# Shaping a minibinder against an archaeal protein adenylyltransferase

Target sequence: MKTEFFASSLRRRVAREAALLLYTMQEKEFKQAKKRAAKILGLRIMPTNLEVAEELDSIADEYEGVERKKRLIYMRKEALEIMKSLREFNPRLIGSVWRGTANKHSDIDIVVFSQNKDSVIDILHRKGFTIARKEYTPATKDGSNEVLHIFISLPSGDEAEIVIKDLEDMHGEERCEIYGDQKRGLSINELSEILKTNPLQRFLPEKRRI

Starting binder sequence: SMTEDELFEKAQELQRRLLRAVLAGDEADKREAMRELREVVRALERAELRRETGEGWEEELRRRQ

Backbone model:
């Protein structure tokens, strides 16, 4: 009991420091934030990504207060409007805005499914979205396929990232490296429903005892 | 000397102070908060090491001899 409490408390200090590095934008990746946090504190203890995410959530609540909840609802509404414009590509809201863990640094993350990347770009232009940049990343080992990331700037100052995946990936089940569950996201209909009934609803796996 | 519970509470307070100092751009307070935090964490680590190795028990044995 006391030994488990002591070890958990020190691991929590490392997790909190890693979350601080992420929240203050000193690190961008959980792995690097954890390594640096342990080094900074002089400890050989490594927290899980879940422990870091929990501390990050706590820091965001502490610093942002009630504004955090208002921002989540607003970003979900912005996401819904983007998704409606992309309805034909089976969009899904993913990431922290889906999860309900968005903080002041969070962007809107949307995945769409299309074999024709130009069609997605054309619709975004026709609907009046401002495309800030586009990035292509290799998706296959021979480089014959690529993933397009479209970054749009919204009038609010929020940014959204739209990732275009092949239709074959629409039913894939990718696991979350932080929470260990499936990255299901929300469809247009699912997002519309929660905005009517419980706009702050969180999508996190049930907590486990440590 | 501080109890373990007091040390854990101090560490938490120092991490809140560190967050505020970083967000405010207060480099002097950031450095001081971090220095104090390392001292508290080291104290906690020493307490854990003593329990795991039985150092207090070993010193008691030496005194009896």
């Amino acid at each position: 009991m006391k030994t488990e409490f002591f070890a958990s408390s020190l691991r929590r200090r490392v997790a909190r420091e890693a979350a601080l590095l992420l929240y203050t934008m000193q690190e961008k990746e959980f792995k690097q934030a954890k390594k640096r946090a342990a080094k900074i504190l002089g400890l050989r203890i490594m927290p899980t990504n879940l422990e870091v995410a929990e501390e990050l959530d706590s820091i965001a609540d502490e610093y942002e207060g009630v504004e955090r909840k208002k921002r989540l609802i607003y970003m979900r509404k912005e996401a819904l409007e983007i998704m409606k414009s992309l309805r034909e590509f089976n969009p899904r809201l993913i990431g922290s805005v889906w999860r309900g863990t968005a903080n002041k640094h969070s962007d809107i993350d949307i995945v769409v499914f299309s074999q024709n990347k130009d069609s997605v770009i054309d619709i975004l232009h026709r609907k009046g979205f401002t495309i800030a940049r586009k990035e292509y990343t290799p998706a296959t080992k021979d480089g014959s396929n690529e993933v397009l990331h479209i970054f749009i700037s919204l009038p609010s100052g929020d940014e959204a990232e739209i990732v275009i995946k092949d239709l074959e990936d629409m039913h894939g089940e990718e696991r979350c490296e932080i929470y260990g569950d499936q990255k299901r996201g929300l469809s247009i209909n699912e997002l519309s429903e929660i905005l009517k009934t419980n706009p702050l609803q969180r999508f996190l796996p049930e907590k486990r005892r440590i | 000397s501080m109890t373990e519970d007091e040390l854990f509470e101090k560490a938490q307070e120092l991490q809140r102070r560190l967050l505020r100092a970083v967000l405010a751009g207060d480099e002097a307070d950031k450095r001081e908060a971090m220095r104090e935090l390392r001292e508290v964490v080291r104290a906690l680590e020493r307490a854990e090491l003593r329990r795991e190795t039985g150092e207090g028990w070993e010193e008691e044995l030496r005194r009896r001899q």

The target is a protein adenylyltransferase, or possibly one domain of it, from an unclassified Candidatus Bathyarchaeota organism. The site is mostly helical. Target Phe6 and Leu10 lie at one end, Arg13 and Arg16 form a basic centre, and Leu20, Thr24, Ile59 and Tyr63 make a largely nonpolar patch beyond. Target Ile40, Leu41 and Leu43 provide a hydrophobic flank. The 65-residue binder meets this surface with two helices.

All structures and outcomes are computed rather than measured, with effects on binding inferred from models of the complex. Each design is made from the running best, initially the starting binder, and compared with it.

## The basic centre and the patches on either side

With Q15D+R16E, the design is far less likely to bind, by the model. On helix 1, binder Gln15 originally hydrogen-bonds to target Arg13 and rests against target Arg13 and Arg16, while binder Arg16 sits near the like-charged target Arg16. Acidic replacements look complementary, but no reliable complex is predicted. Aspartate may be too short to replace the glutamine's bonds.

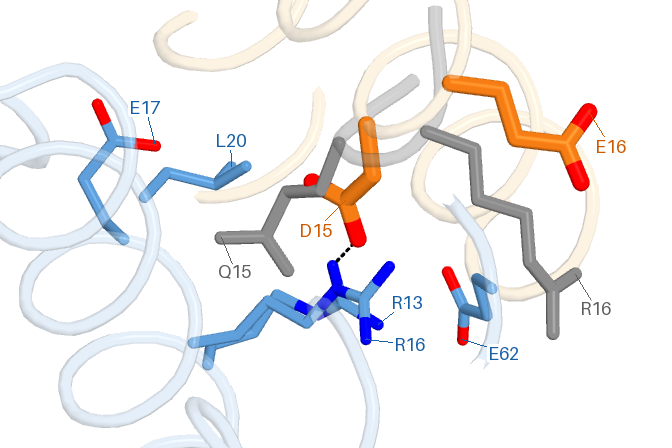
Q15D+R16E near target Arg13, Arg16 and Glu62, with old side chains gray, new ones orange and target residues blue. Here and below, any dashes link polar atoms that lie close in one sampled model; only those that persist from model to model count as bonds in the text.

F8R+L44M comes out far behind in the prediction. Binder Phe8 on helix 1 lies against target Phe6 and Ser9, and binder Leu44 on helix 2 against target Phe6 and Leu10. The variant has no dependable placement. Repulsion between the new arginine and target Arg13 is one possible cause.

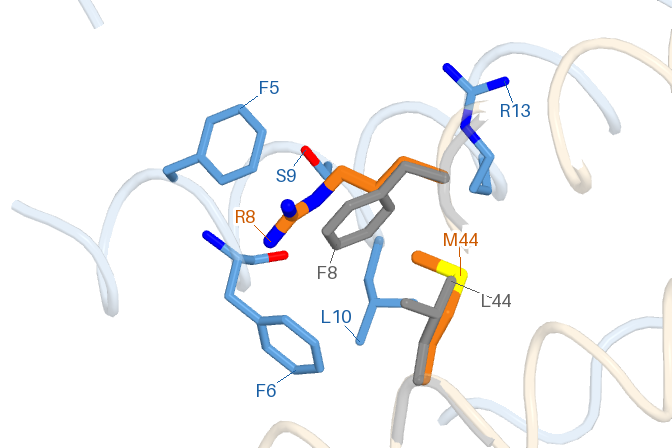
F8R+L44M laid onto the earlier pose, near target Phe6, Leu10 and Arg13.

Q15Y+L44I gives a poorer predicted binder, whose position on the target is uncertain. Tyrosine replaces the amide that bonds to target Arg13 with a bulky ring, and isoleucine reshapes the side chain facing target Phe6 and Leu10. Either could be responsible.

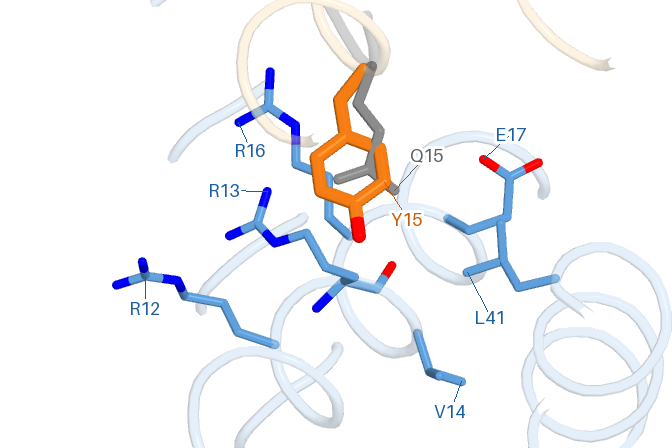
Q15Y laid onto the earlier pose, near target Arg13, Arg16 and Glu17.

Under V22H+L23Q, the modelled interface deteriorates sharply. Both original helix 1 residues touch target Thr24, and binder Leu23 also meets target Tyr63. The new contacts cannot be assigned, but more polar side chains plausibly suit this patch less well.

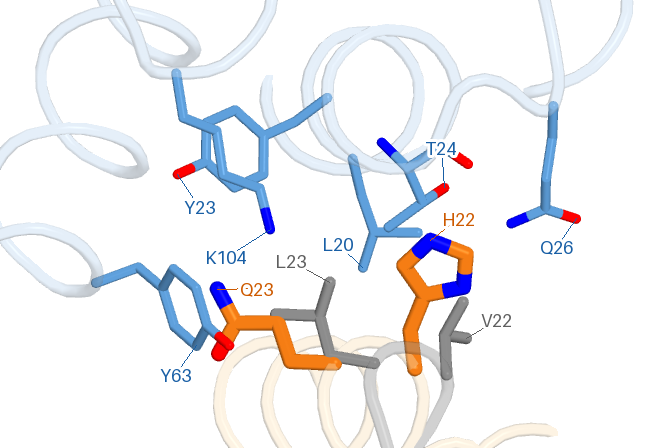
V22H+L23Q laid onto the earlier pose, near target Thr24 and Tyr63.

The design with F8H+R16L comes out behind in the prediction. Leucine removes a positive charge near target Arg16, while histidine offers target Phe6 a smaller, more polar ring. Without a trustworthy complex, their separate effects remain unclear.

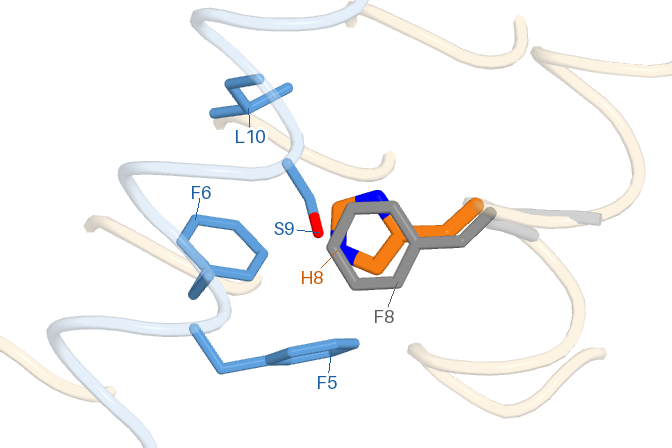
F8H laid onto the earlier pose, near target Phe5, Phe6 and Ser9.

## Around target Phe6 and Ile40

With E4G+E48D, the modelled interface improves. Binder position 4 on helix 1 only grazes target Phe6 before and after, and position 48 on helix 2 stays against that ring. Elsewhere, binder Phe8 leaves target Phe6, and the two Arg16 side chains are no longer close. Reduced repulsion may help, but the contacts offer no clear explanation. This design becomes the running best.

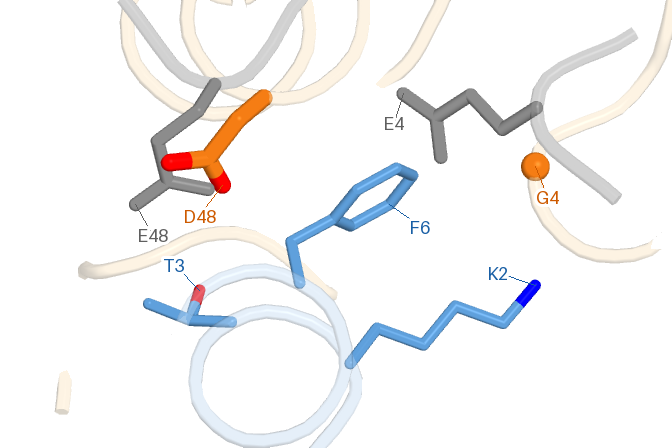
E4G+E48D beside target Lys2, Thr3 and Phe6.

R38V+R51E makes a much poorer predicted binder. On helix 2, binder Arg38 hydrogen-bonds to the backbone of target Ile40, a residue that valine scarcely reaches. Binder Glu51 keeps the contact with target Phe6 and adds target Lys2. The lost hydrogen bond may contribute, although the charge reversal could matter too.

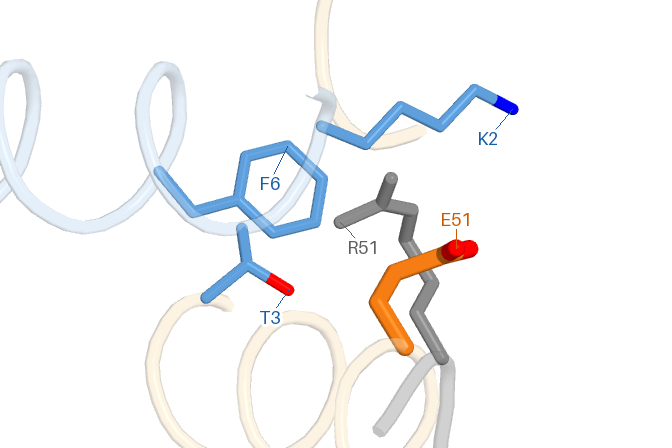
R51E beside target Lys2, Thr3 and Phe6.

D48I+Q65E comes out about level in the prediction. Binder Ile48 retains target Phe6 and also reaches target Leu10, while position 65, in the binder's terminal loop, has no lasting target contact in either form. The added hydrophobic contact brings no evident gain, and neither substitution is kept.

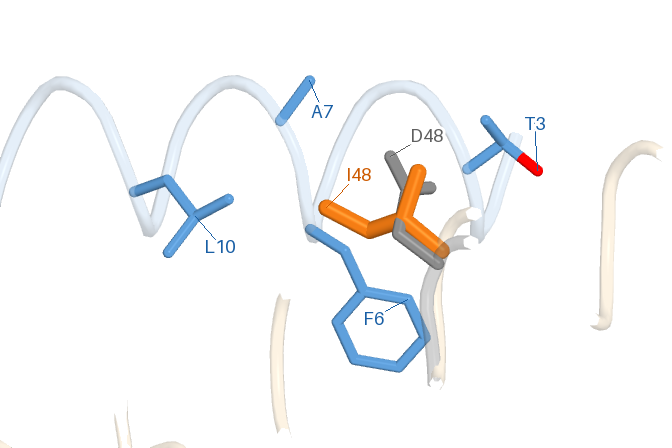
D48I beside target Phe6, Ala7 and Leu10.

By the model, R38V+Q65L is less likely to bind. Valine again gives up the hydrogen bond to target Ile40, and binder position 65 still has no steady partner. Both designs containing Val38 fall behind, suggesting that a short, branched side chain serves poorly here.

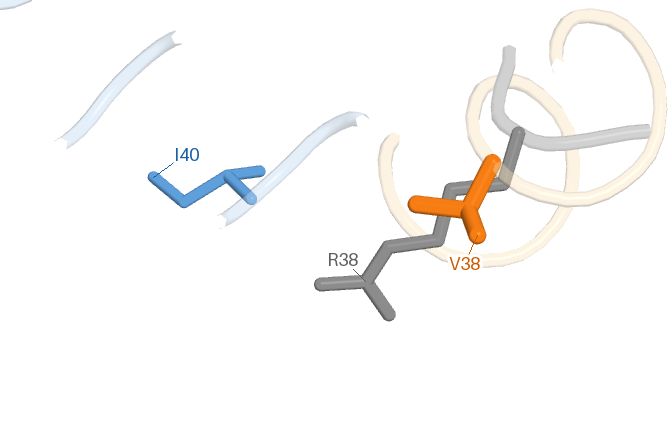
R38V beside target Ile40.

M34L+D48E yields a better predicted binder. On helix 2, Leu34 takes over methionine's contact with target Ile40, and the restored Glu48 stays against target Phe6. Binder Phe8 also gains contact with target Phe5. The less flexible leucine may fit more readily, but neither substitution can be credited alone. The running best now differs from the start by E4G+M34L.

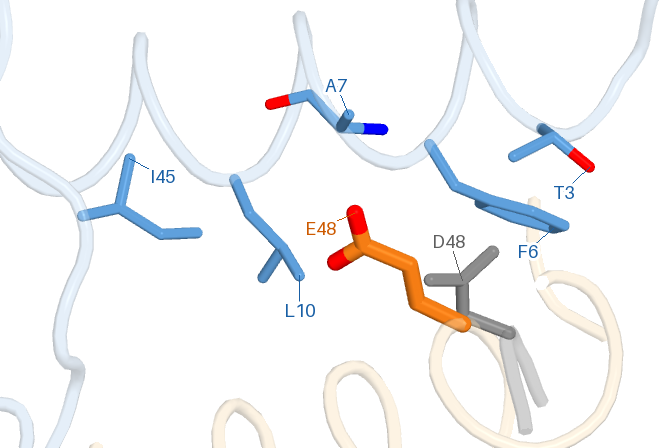
D48E beside target Thr3, Phe6 and Leu10.

## Target Leu10, Arg13 and the hydrophobic flank

A11R falls far behind in the prediction. Binder Ala11 on helix 1 only brushes target Arg13, and with arginine there the binder cannot be placed reliably. A long, positive side chain probably crowds or repels its target neighbour. Light contact need not mean spare room.

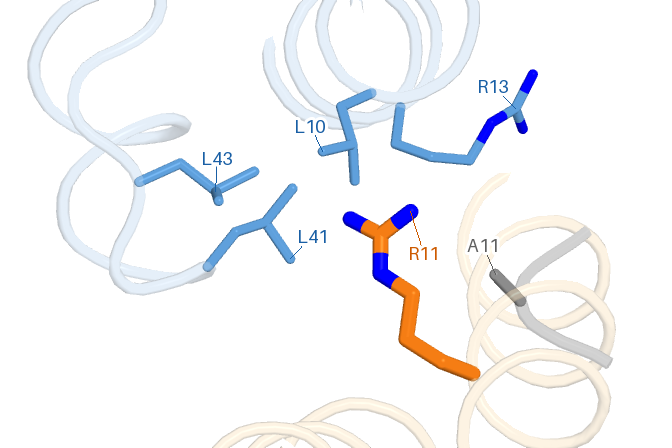
A11R laid onto the earlier pose, near target Leu10, Arg13 and Leu41.

With G4A+L44P, the design is much less likely to bind, by the model. Binder Gly4 hardly meets target Phe6, whereas binder Leu44 sits against target Leu10. No convincing complex emerges. Proline is the likelier cause, since it lacks the backbone amide hydrogen that helps hold a helix together.

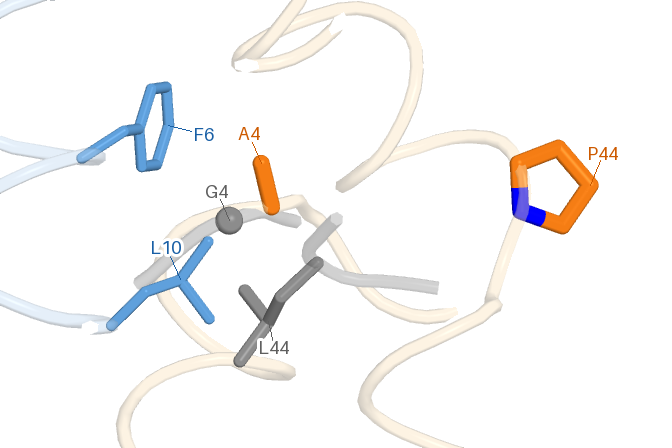
G4A+L44P laid onto the earlier pose, near target Phe6 and Leu10.

R38K leaves the modelled interface about as good as before. In this running best, binder Arg38 makes only glancing contact with target Ile40, while lysine settles against it. The earlier hydrogen bond is thus not a constant feature, and length or positive charge may be what valine lacks. Arg38 is retained.

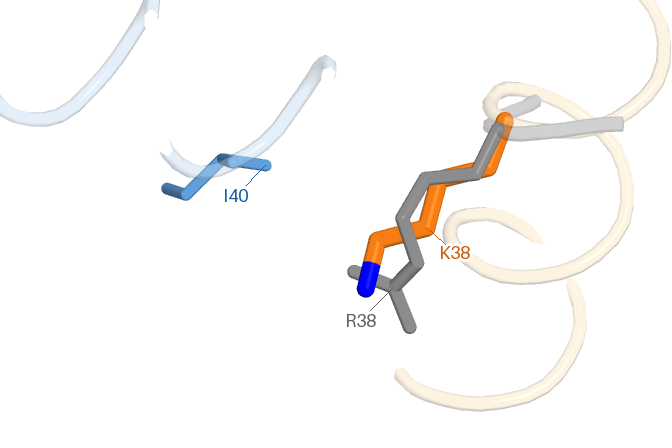
R38K beside target Ile40.

L37E produces a far poorer predicted binder. Binder Leu37 on helix 2 normally rests on target Leu41, and the variant finds no reliable arrangement. Burying a carboxylate against leucine would sacrifice hydration as well as hydrophobic packing, which probably explains the result.

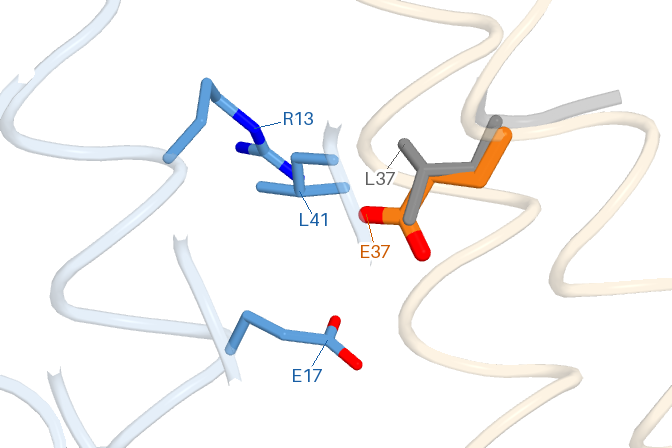
L37E near target Arg13, Glu17 and Leu41.

## Along the face of helix 1

With L19F+E48H, the modelled interface deteriorates. Binder Phe19 keeps leucine's contacts with target Leu20 and Ile59 and adds target Tyr23, Thr24 and Tyr63. Binder His48 touches target Thr3 as well as Phe6. However, binder Phe8, Leu18 and Leu23 lose target Phe5, Leu20 and Thr24, respectively. The larger ring may gain its contacts at its neighbours' expense.

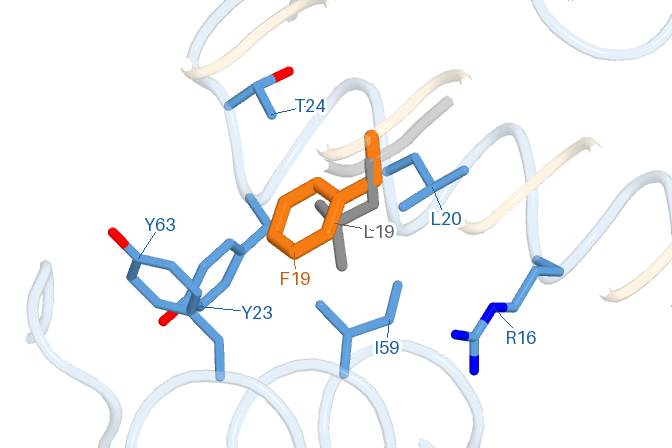
L19F among target Leu20, Tyr23, Thr24, Ile59 and Tyr63.

F8W+A11Q comes out far behind in the prediction. Both substitutions add bulk, one where binder Phe8 meets target Phe5 and Ser9, the other beside target Arg13. Crowding is a reasonable inference, though the complex is too uncertain to show it.

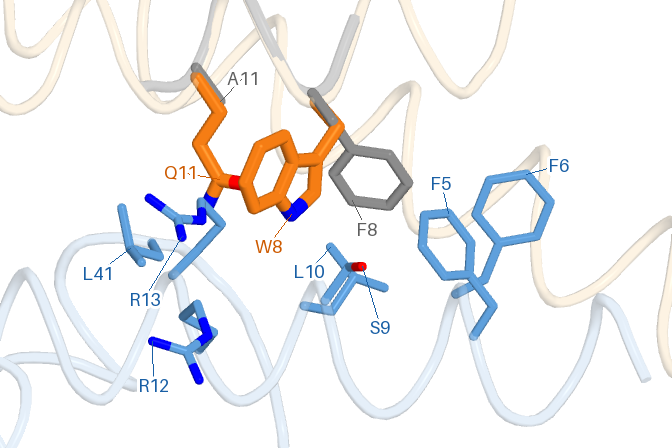
F8W+A11Q laid onto the earlier pose, near target Phe5, Ser9 and Arg13.

The A11S+L23P design is far less likely to bind, by the model, and has no well-defined placement. Serine is a modest change near target Arg13. Proline removes the leucine that meets target Thr24 and Tyr63 and may distort helix 1, making it the stronger suspect.

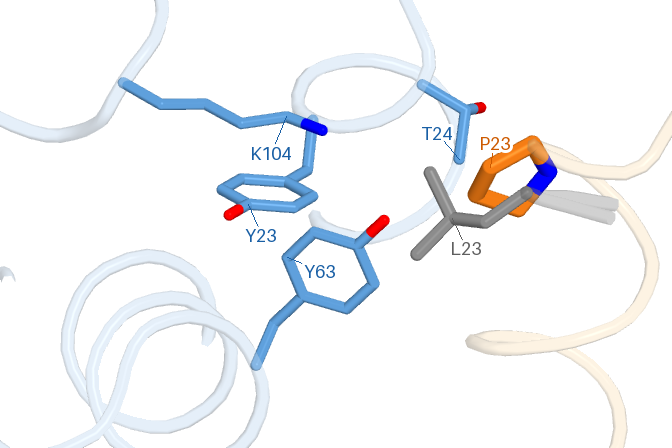
L23P near target Tyr23, Thr24 and Tyr63.

F8D comes out far ahead in the prediction. Binder Phe8 lies against target Phe5 and Ser9, whereas Asp8 forms a salt bridge with target Arg13. Binder Gln12 also gains a hydrogen bond to that arginine and nestles against target Arg13 and Arg16. Charge pairing appears more valuable here than aromatic packing, and the earlier arginine, histidine and tryptophan offer no negative charge. The substitution is carried forward.

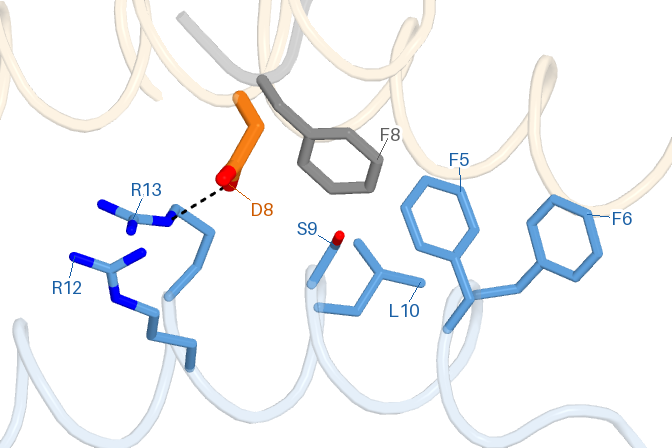
F8D near target Phe5, Ser9, Arg12 and Arg13.

## The whole interface

The best design overall carries E4G+F8D+M34L. It is a far better predicted binder than the start, and its interface is modelled with confidence.

Final binder sequence: SMTGDELDEKAQELQRRLLRAVLAGDEADKREALRELREVVRALERAELRRETGEGWEEELRRRQ

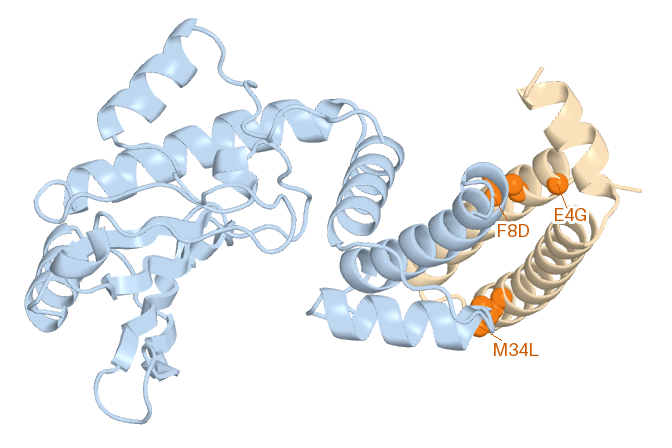
The final complex, with the target pale blue, the binder pale orange and the side chains that differ from the start as orange spheres.

At the basic centre, the predictions favor an acidic side chain at binder position 8, glutamines at 12 and 15, and a small alanine at 11, all gathered around target Arg13. In the final model, binder Gln15 also bonds to target Glu17, and binder Arg16 forms a salt bridge with target Glu62 despite lying near target Arg16.

Around this polar cluster, they favor moderately sized aliphatic side chains. Binder Leu18, Leu19, Val22 and Leu23 cover the patch of target Leu20, Thr24, Ile59 and Tyr63. Binder Leu34, Leu37, Val41 and Leu44 cover the hydrophobic flank and target Leu10. A long, basic residue suits binder position 38, while binder Glu48 and Arg51 lie against target Phe6.

The predictions disfavor arginine at binder position 11 and glutamate at 37. With less certainty, because the substitutions come in pairs, they also argue against proline in either helix, valine at 38, a large ring at 19, polar residues at 22 and 23, and replacing Gln15.